The target is a DUF302 domain-containing protein from Poseidonibacter lekithochrous.

Target sequence: MKYSTKSKKSVQEVVDSIVRNSKKRDFGVMNICDVHNMLHSKGASFTGDCQVLDISNPHHVLNLLSTSMDMSMILPSKVFIHSENGETVISMIKAKQFYRKFTDKLDNVADEVEKEMIAIIDSSK

Starting minibinder: NEEKEKELKEKKEMKKQLEDALKALKDMQKQVEDMILEVAKEGGDDKKSKKKFIKLMEIYIILEMLIILVINQLKIVEKKIEELENS

A model of the two together, with the target as the first chain:
């Protein structure tokens, strides 16, 4: 379902570490949603630290193109980072369950991406 | 041609199922977004409000992932329909 772990680093320190460690593994952080800023722009007074990262590896995208005609299965990894009780919680929704609703041909790619993403998260905590 | 017509019918039915799913997912995501905004506007720092906010954010993310998948499947199905109609 999801991978979750905790860090004593701040939310921003974890985000910065994930960006650096993603790059080391040829993953790119394609988007960062600062939820505080987004909610404030909609008139909400939100005081928590909360960010959502979209992370992908172009080599995995190219592998999907070369091994499958079905481009629909390209999902960015979504990492949710928020403060809780003075600690930072890092969580990732596992994508394999979503791919399997349409195909099992992507099991190996999904497993590889998940393994690499867990390594990125573990090295950033 | 009979095989082609059967495939076209199947793809058009798949397209409709995907369109219905997309509408339902987008409607659900909008409802969750409104719930997130409501929780954030009420601004409680209590543990219960923060837990609700985090759960709603997780649901929002899951819905976004599902929406991306359905949009991508629609693109593939629409392309196949176009190929079958133009061949």
């Amino acid at each position: 379902m999801k991978y979750s772990t905790k860090s004593k680093k701040s939310v921003q320190e974890v985000v910065d570490s994930i960006v650096r460690n993603s790059k080391k593994r040829d993953f790119g952080v394609m988007n960062i949603c600062d939820v505080h800023n987004m909610l404030h722009s909609k008139g909400a007074s939100f005081t928590g630290d909360c960010q959502v990262l979209d992370i992908s590896n172009p080599h995995h995208v190219l592998n999907l193109l070369s091994t499958s005609m079905d481009m629909s299965m390209i999902l960015p990894s979504k990492v949710f980072i928020h403060s809780e009780n003075g600690e930072t919680v890092i969580s990732m929704i596992k994508a394999k369950q979503f791919y399997r609703k349409f195909t099992d041909k992507l099991d190996n790619v999904a497993d590889e991406v998940e393994k690499e993403m867990i390594a990125i998260i573990d090295s950033s905590k | 041609n009979e095989e082609k017509e059967k495939e076209l019918k199947e793809k058009k039915e798949m397209k409709k199922q995907l369109e219905d799913a997309l509408k339902a997912l987008k409607d659900m995501q909008k409802q969750v977004e409104d719930m997130i905004l409501e929780v954030a506007k009420e601004g409680g720092d209590d543990k219960k409000s923060k837990k609700k906010f985090i759960k709603l954010m997780e649901i929002y993310i899951i819905l976004e992932m599902l929406i991306i998948l359905v949009i991508n499947q629609l693109k593939i199905v629409e392309k196949k329909i176009e190929e079958l109609e133009n061949s």

All structures and binding effects described here are computed, not measured in a lab.

The first mutant is F53Y. The binder's Phe53, on its second helix, sits against the target's Leu39, Phe46 and Cys50. Predicted affinity decreases sharply, and the mutant cannot be placed reliably on the target. Tyrosine adds only a hydroxyl, so this greasy patch probably lacks either room or a hydrogen-bond partner for it.

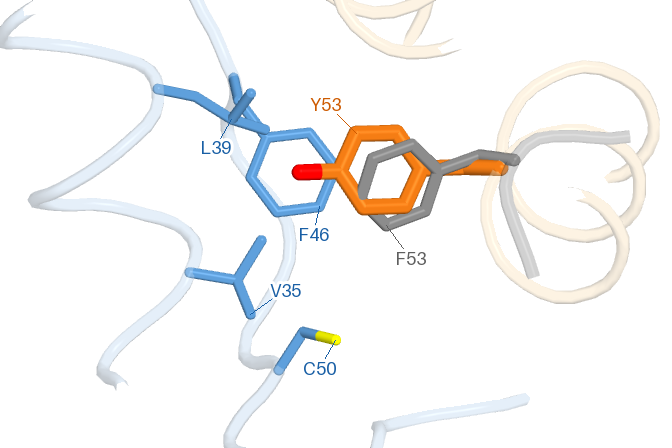
F53Y overlaid on the earlier pose near target Val35, Leu39, Phe46 and Cys50, with the old side chain gray, the new one orange and target residues blue. Only one of the repeated predictions is pictured each time, with dashes for its possible hydrogen bonds; only those that persist from model to model count as bonds in the text.

L66Q changes a second-helix leucine that touches the target's Phe98. Predicted affinity increases, making this the running best. Gln66 keeps that contact, and the binder's Ile68 now also reaches target Pro76. The position may be partly exposed, suiting a side chain that lays its carbons against the ring and leaves a polar tip in water.

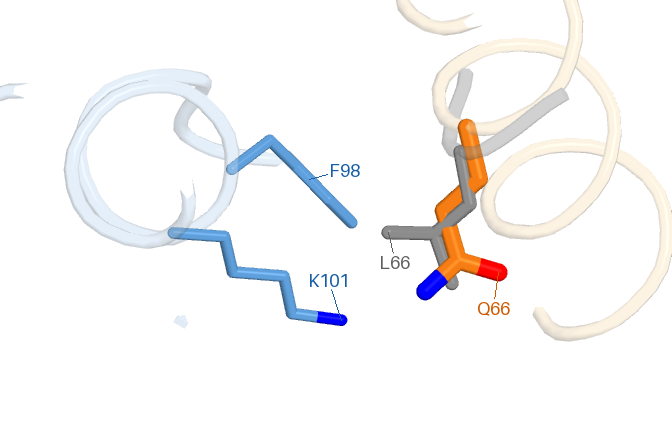
L66Q beside target Phe98 and Lys101.

I61P replaces a mid-helix isoleucine resting on the target's strand residues Val52, Lys78 and Phe80. The result is a large decrease in predicted affinity, with no dependable binding pose. Proline likely costs hydrophobic contact and also distorts the helix, since it cannot donate a backbone hydrogen bond.

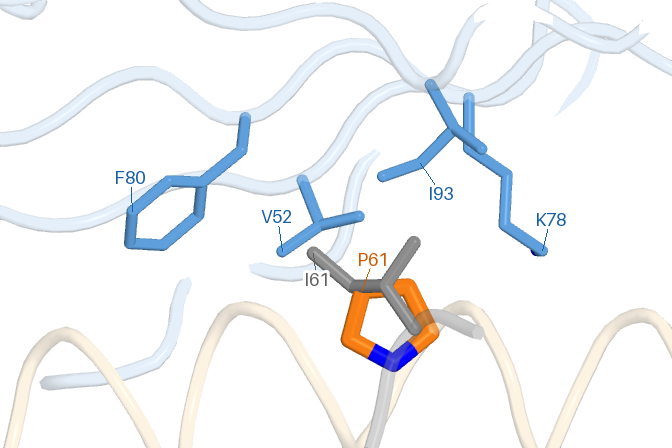
I61P overlaid on the earlier pose, with target Val52, Lys78, Phe80 and Ile93.

Q73V alters a glutamine farther along the second helix, next to the target's Phe102. Predicted affinity increases, and Val73 joins Gln66 in the running best. The valine touches both Met73 and Phe102 of the target, and the binder's Leu18 also meets Phe102, although Ile68 loses target Pro76. A compact nonpolar group plausibly suits these oily neighbors better than an amide.

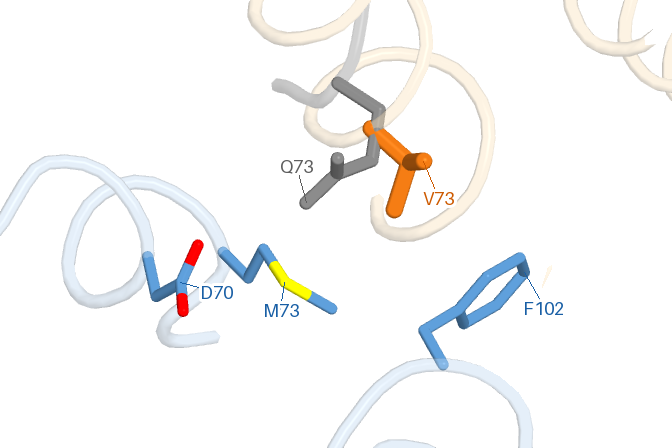
Q73V with target Asp70, Met73 and Phe102.

M14R swaps a first-helix methionine that has no consistent contact with the target. Predicted affinity is essentially unchanged, so Met14 stays. The arginine only grazes target Phe102, apparently too peripheral to matter.

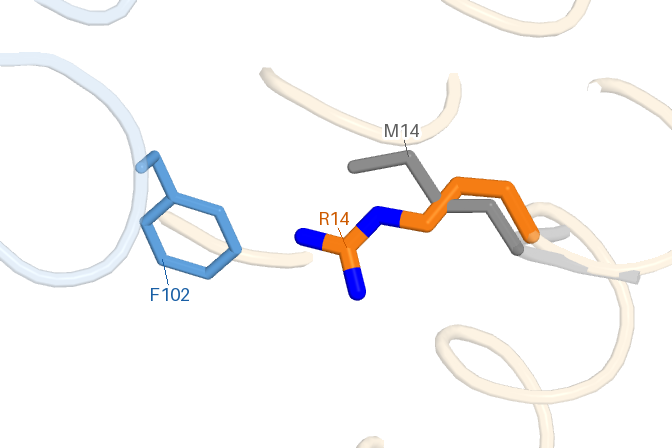
M14R near target Phe102.

In A40Y/M65Y/I76H, binder Ala40, on the first helix, brushes the target's Leu39, Ala44 and Ser45. On the second helix, Met65 nestles among target Leu75, Lys78, Ile93, Ala95 and Phe98, while Ile76 touches target Met69 and Met73. Predicted affinity decreases greatly, and the set is dropped.

Tyr40 lies along target residues 44 to 46 and hydrogen-bonds to the Ser45 backbone. Tyr65 keeps methionine's neighbors and adds hydrogen bonds to the backbone of target Lys78 and Ile93, and His76 meets target Ser68, Met69 and Ser72. Contacts shift elsewhere too: binder Asp34 gains a salt bridge to target Lys42, while binder Leu18 and Phe53 lose target Phe102 and Leu39, respectively. The larger rings may disturb the fit despite the added hydrogen bonds, but no single mutation can be blamed.

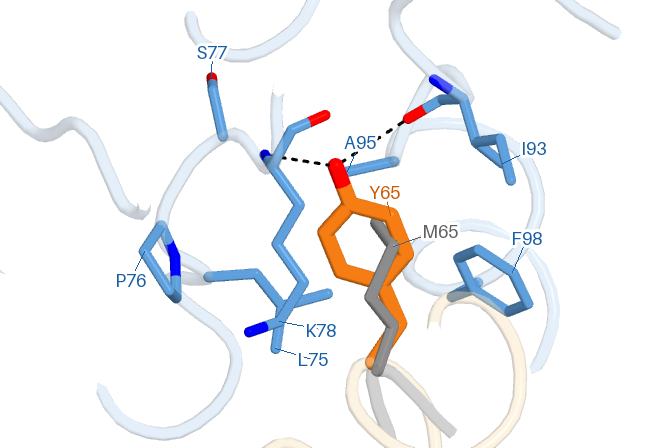
M65Y among target Leu75, Pro76, Ser77, Lys78, Ile93, Ala95 and Phe98.

I68K puts a positive charge where a second-helix isoleucine touches the target's Leu75. There is no real change in predicted affinity, and the running best keeps Ile68. Lysine still reaches Leu75, presumably through its carbon chain, and binder Asn72 gains a hydrogen bond to the backbone of target Met73.

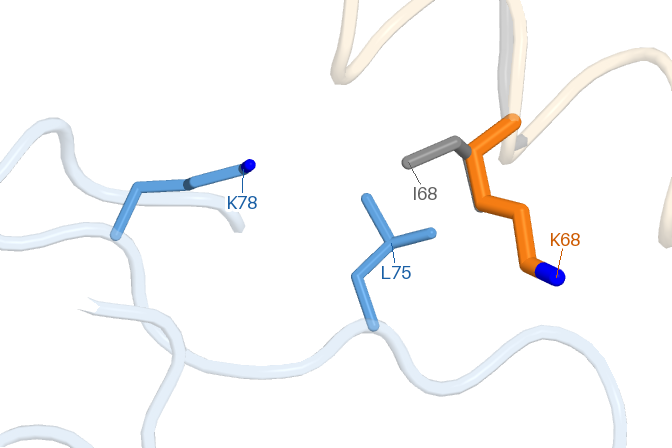
I68K beside target Leu75 and Lys78.

L37D/K41T/V73W involves both binder helices. Leu37 and Lys41 touch the target's Lys42 and Ala44, respectively, and Val73 lies against target Met73 and Phe102. A steep decrease in predicted affinity follows, and the binding pose becomes uncertain. Tryptophan could be too bulky for valine's spot, and aspartate gives up leucine's nonpolar surface, but these effects cannot be separated.

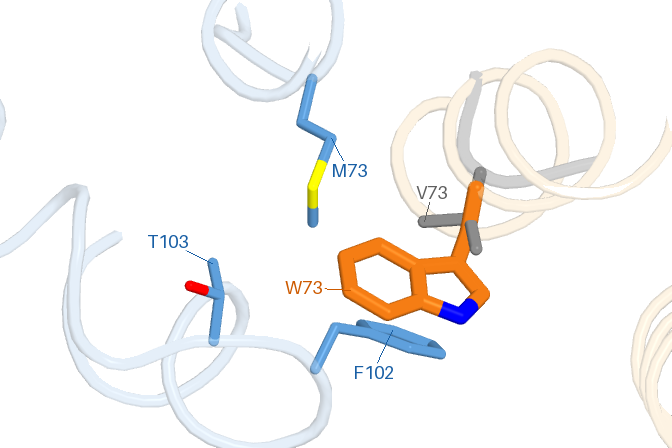
V73W overlaid on the earlier pose, with target Met73, Phe102 and Thr103.

F53N/I61Q/L69V changes three hydrophobic residues along the second helix. Phe53 contacts target Leu39 and Phe46; Ile61 contacts target Val52, Lys78 and Phe80; and Leu69 sits among target Met73, Leu75, Phe98, Tyr99 and Phe102. Predicted affinity decreases heavily, with no trustworthy model of the complex. Making two of these positions polar and shortening the third probably weakens packing along the helix, though each mutation's share is unknown.

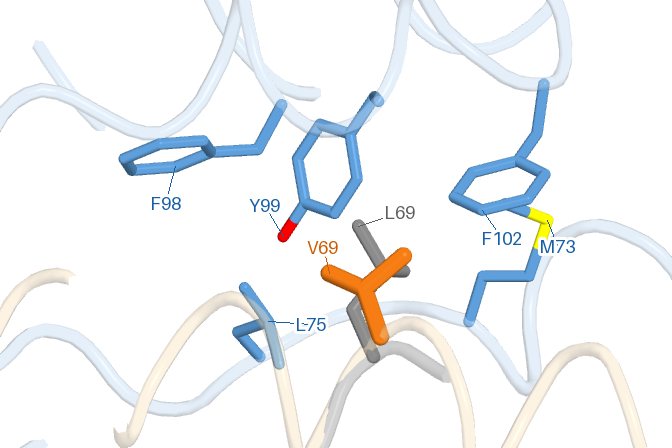
L69V overlaid on the earlier pose, with target Met73, Leu75, Phe98, Tyr99 and Phe102.

L69Y changes only that leucine in the target's aromatic-rich pocket. Predicted affinity decreases by a wide margin. Tyr69 still touches target Leu75, Tyr99 and Phe102, but no longer Met73 or Phe98. The binder's Met65 loses target Leu75, and its Val73 loses target Met73 and Phe102, with new contacts appearing only toward the ends of the interface. The bigger ring seems to push its neighbors out of place.

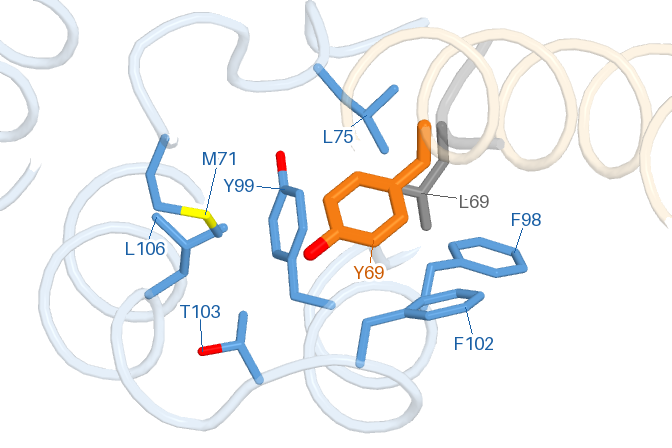
L69Y among target Met71, Leu75, Phe98, Tyr99, Phe102, Thr103 and Leu106.

E64D shortens a second-helix glutamate that forms a salt bridge with the target's Lys78. Predicted affinity holds about level, and Glu64 is retained. Aspartate makes the same salt bridge, which suggests either length can deliver the charge.

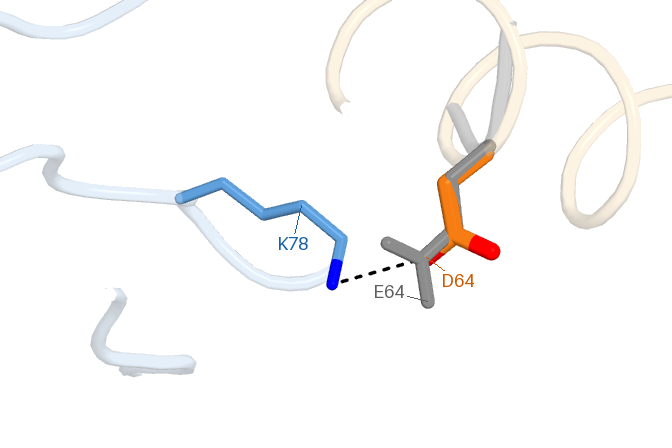
E64D next to target Lys78.

I54S replaces a second-helix isoleucine lying on the target's strand residues Phe80 and His82. Predicted affinity decreases drastically, and no pose is modelled with confidence. Small, polar serine likely cannot cover those rings as isoleucine does.

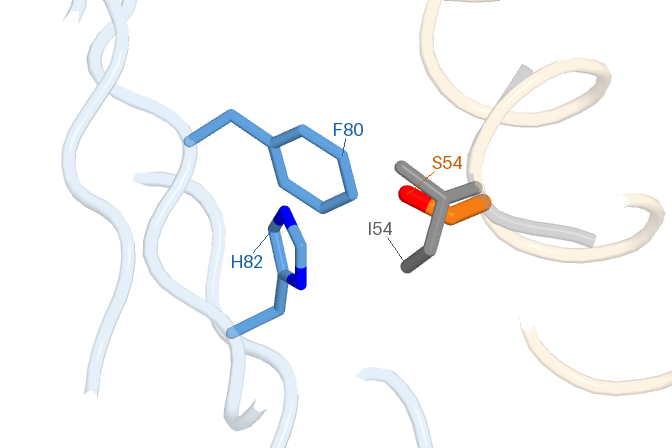
I54S overlaid on the earlier pose, with target Phe80 and His82.

I61D returns to the binder isoleucine that touches target Val52, Lys78 and Phe80. The decrease in predicted affinity is large, and the complex has no reliable pose. Even with Lys78 nearby, burying a carboxylate against valine and phenylalanine is probably too costly. Like proline and glutamine, aspartate lacks isoleucine's branched hydrophobic bulk.

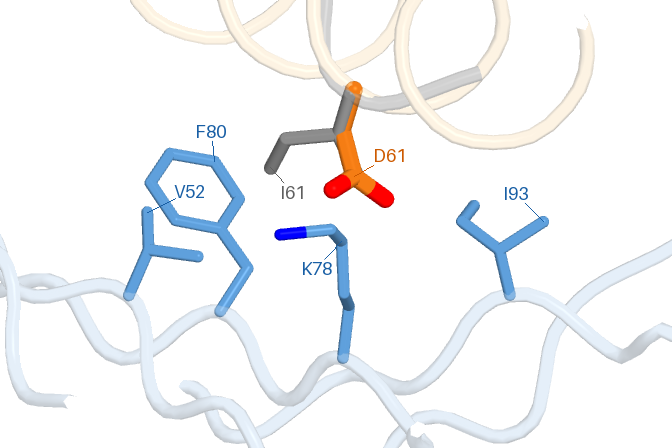
I61D overlaid on the earlier pose, with target Val52, Lys78, Phe80 and Ile93.

A21E/D45N/I68E spans the binder. Ala21, on the first helix, has no regular target contact; Asp45, in the connecting loop, skims target Thr47; and Ile68 touches target Leu75. Predicted affinity increases, so all three mutations enter the running best.

Glu21 stays clear of the target, while Asn45 rests against Thr47 and hydrogen-bonds to it. Glu68 trades Leu75 for a salt bridge with target Lys78, despite coming near the like-charged target Asp54. Binder Asn72 also gains a hydrogen bond to the backbone of target Met73, but it did so with I68K to no net benefit. The new bonds at 45 and 68 are plausible contributors, though neither is tested alone.

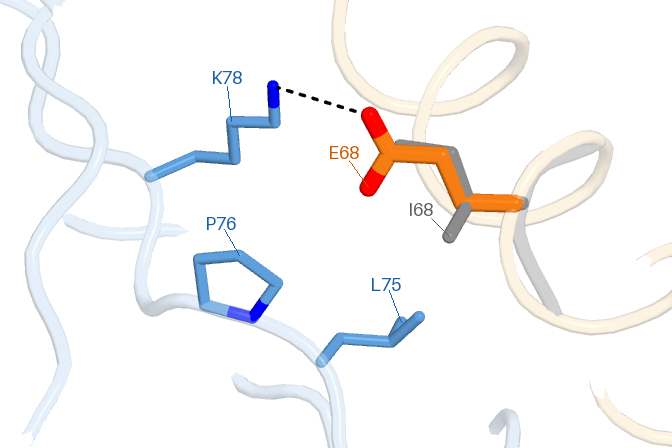
I68E with target Leu75, Pro76 and Lys78.

In A40N/G43T/I62F, binder Ala40 lightly touches target Leu39 and residues 44 to 46, the loop's Gly43 grazes target Ser45, and second-helix Ile62 lies against target Ile93 and Phe98. Predicted affinity decreases steeply, leaving the running best as it is.

Asn40 touches target Phe46 and hydrogen-bonds to the Ser45 backbone, but Thr43 makes no lasting contact and Phe62 only brushes target Ile93. Binder Leu37, Lys41 and Asn72 also lose interactions. The ring may fit poorly at 62, or the loop may need glycine's flexibility; this mutant cannot tell those apart.

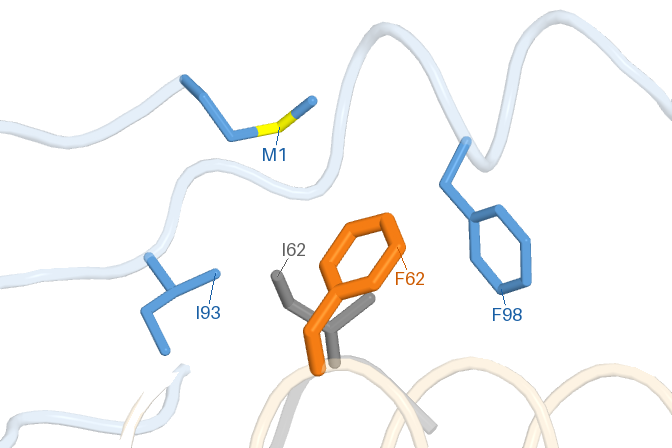
I62F near target Met1, Ile93 and Phe98.

E19K reverses the charge of a first-helix residue with no steady target contact. Predicted affinity stays much the same, and the mutation is not kept. Lys19 finds no partner on the target either, which probably explains the indifference.

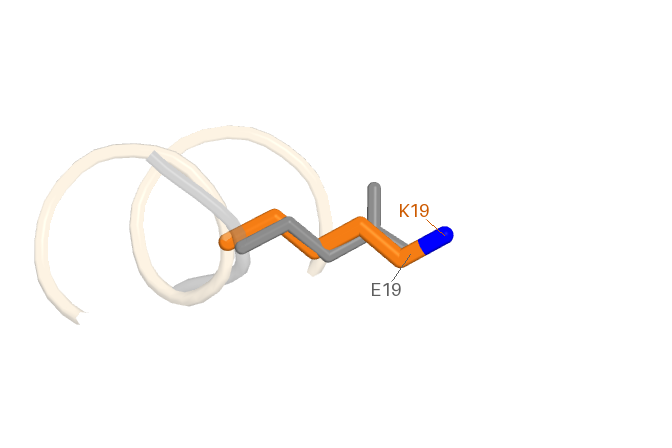
E19K, with no target residue close enough to draw.

V73D puts an acid in place of the binder valine that touches target Met73 and Phe102. Predicted affinity decreases strongly. Asp73 and the binder's Glu21 both form salt bridges with target Arg100, but Asp73 leaves valine's partners, binder Leu18 loses Phe102, and binder Leu69 loses both Met73 and Phe102. The new charge pairs apparently cannot make up for the disrupted hydrophobic cluster.

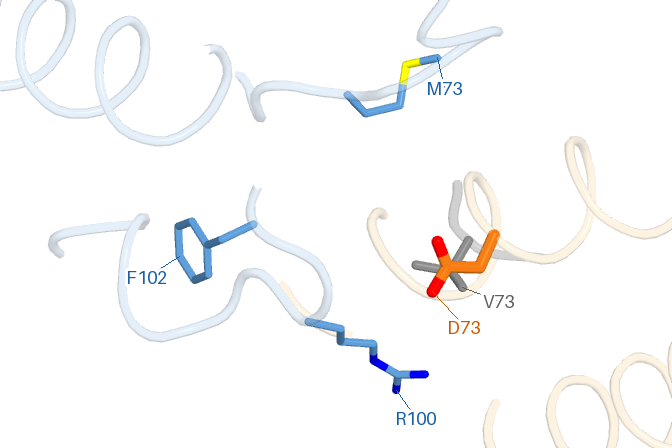
V73D with target Met73, Arg100 and Phe102.

The best design overall carries A21E/D45N/L66Q/I68E/Q73V. Its predicted affinity is far higher than the starting binder's, and its interface is modelled with confidence.

Final sequence: NEEKEKELKEKKEMKKQLEDELKALKDMQKQVEDMILEVAKEGGNDKKSKKKFIKLMEIYIILEMQIELVINVLKIVEKKIEELENS

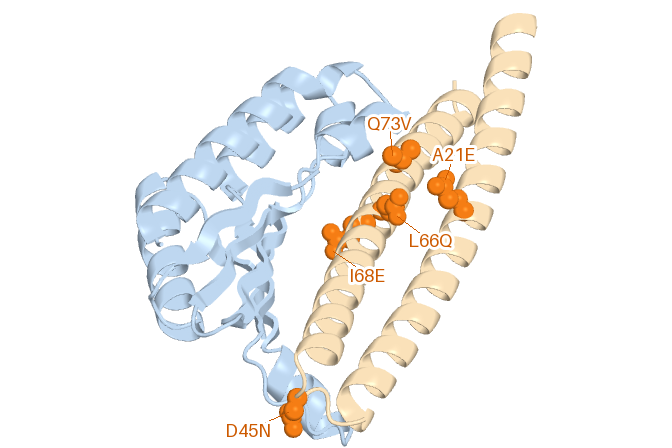
The final complex, with the target pale blue, the binder pale orange and the side chains that differ from the start as orange spheres.

For this target, the predictions favor a closely fitted hydrophobic stripe on the binder's second helix. That means phenylalanine at 53 against target Leu39 and Phe46, isoleucines at 54 and 61 around target Phe80, leucine at 69 in the pocket by target Phe98, Tyr99 and Phe102, and a small nonpolar residue such as valine at 73. Binder Met57, Ile62 and Met65 complete the stripe, though none was mutated alone.

Polar residues appear to belong along the edges: glutamine at binder position 66, either acid at 64 facing target Lys78 and, less certainly, glutamate at 68 and asparagine at 45. Binder positions 14 and 19 look tolerant. The predictions argue against tyrosine at 53 or 69, serine at 54, proline at 61 and aspartate at 61 or 73, and more generally against trading snug hydrophobic contact for extra hydrogen bonds or salt bridges.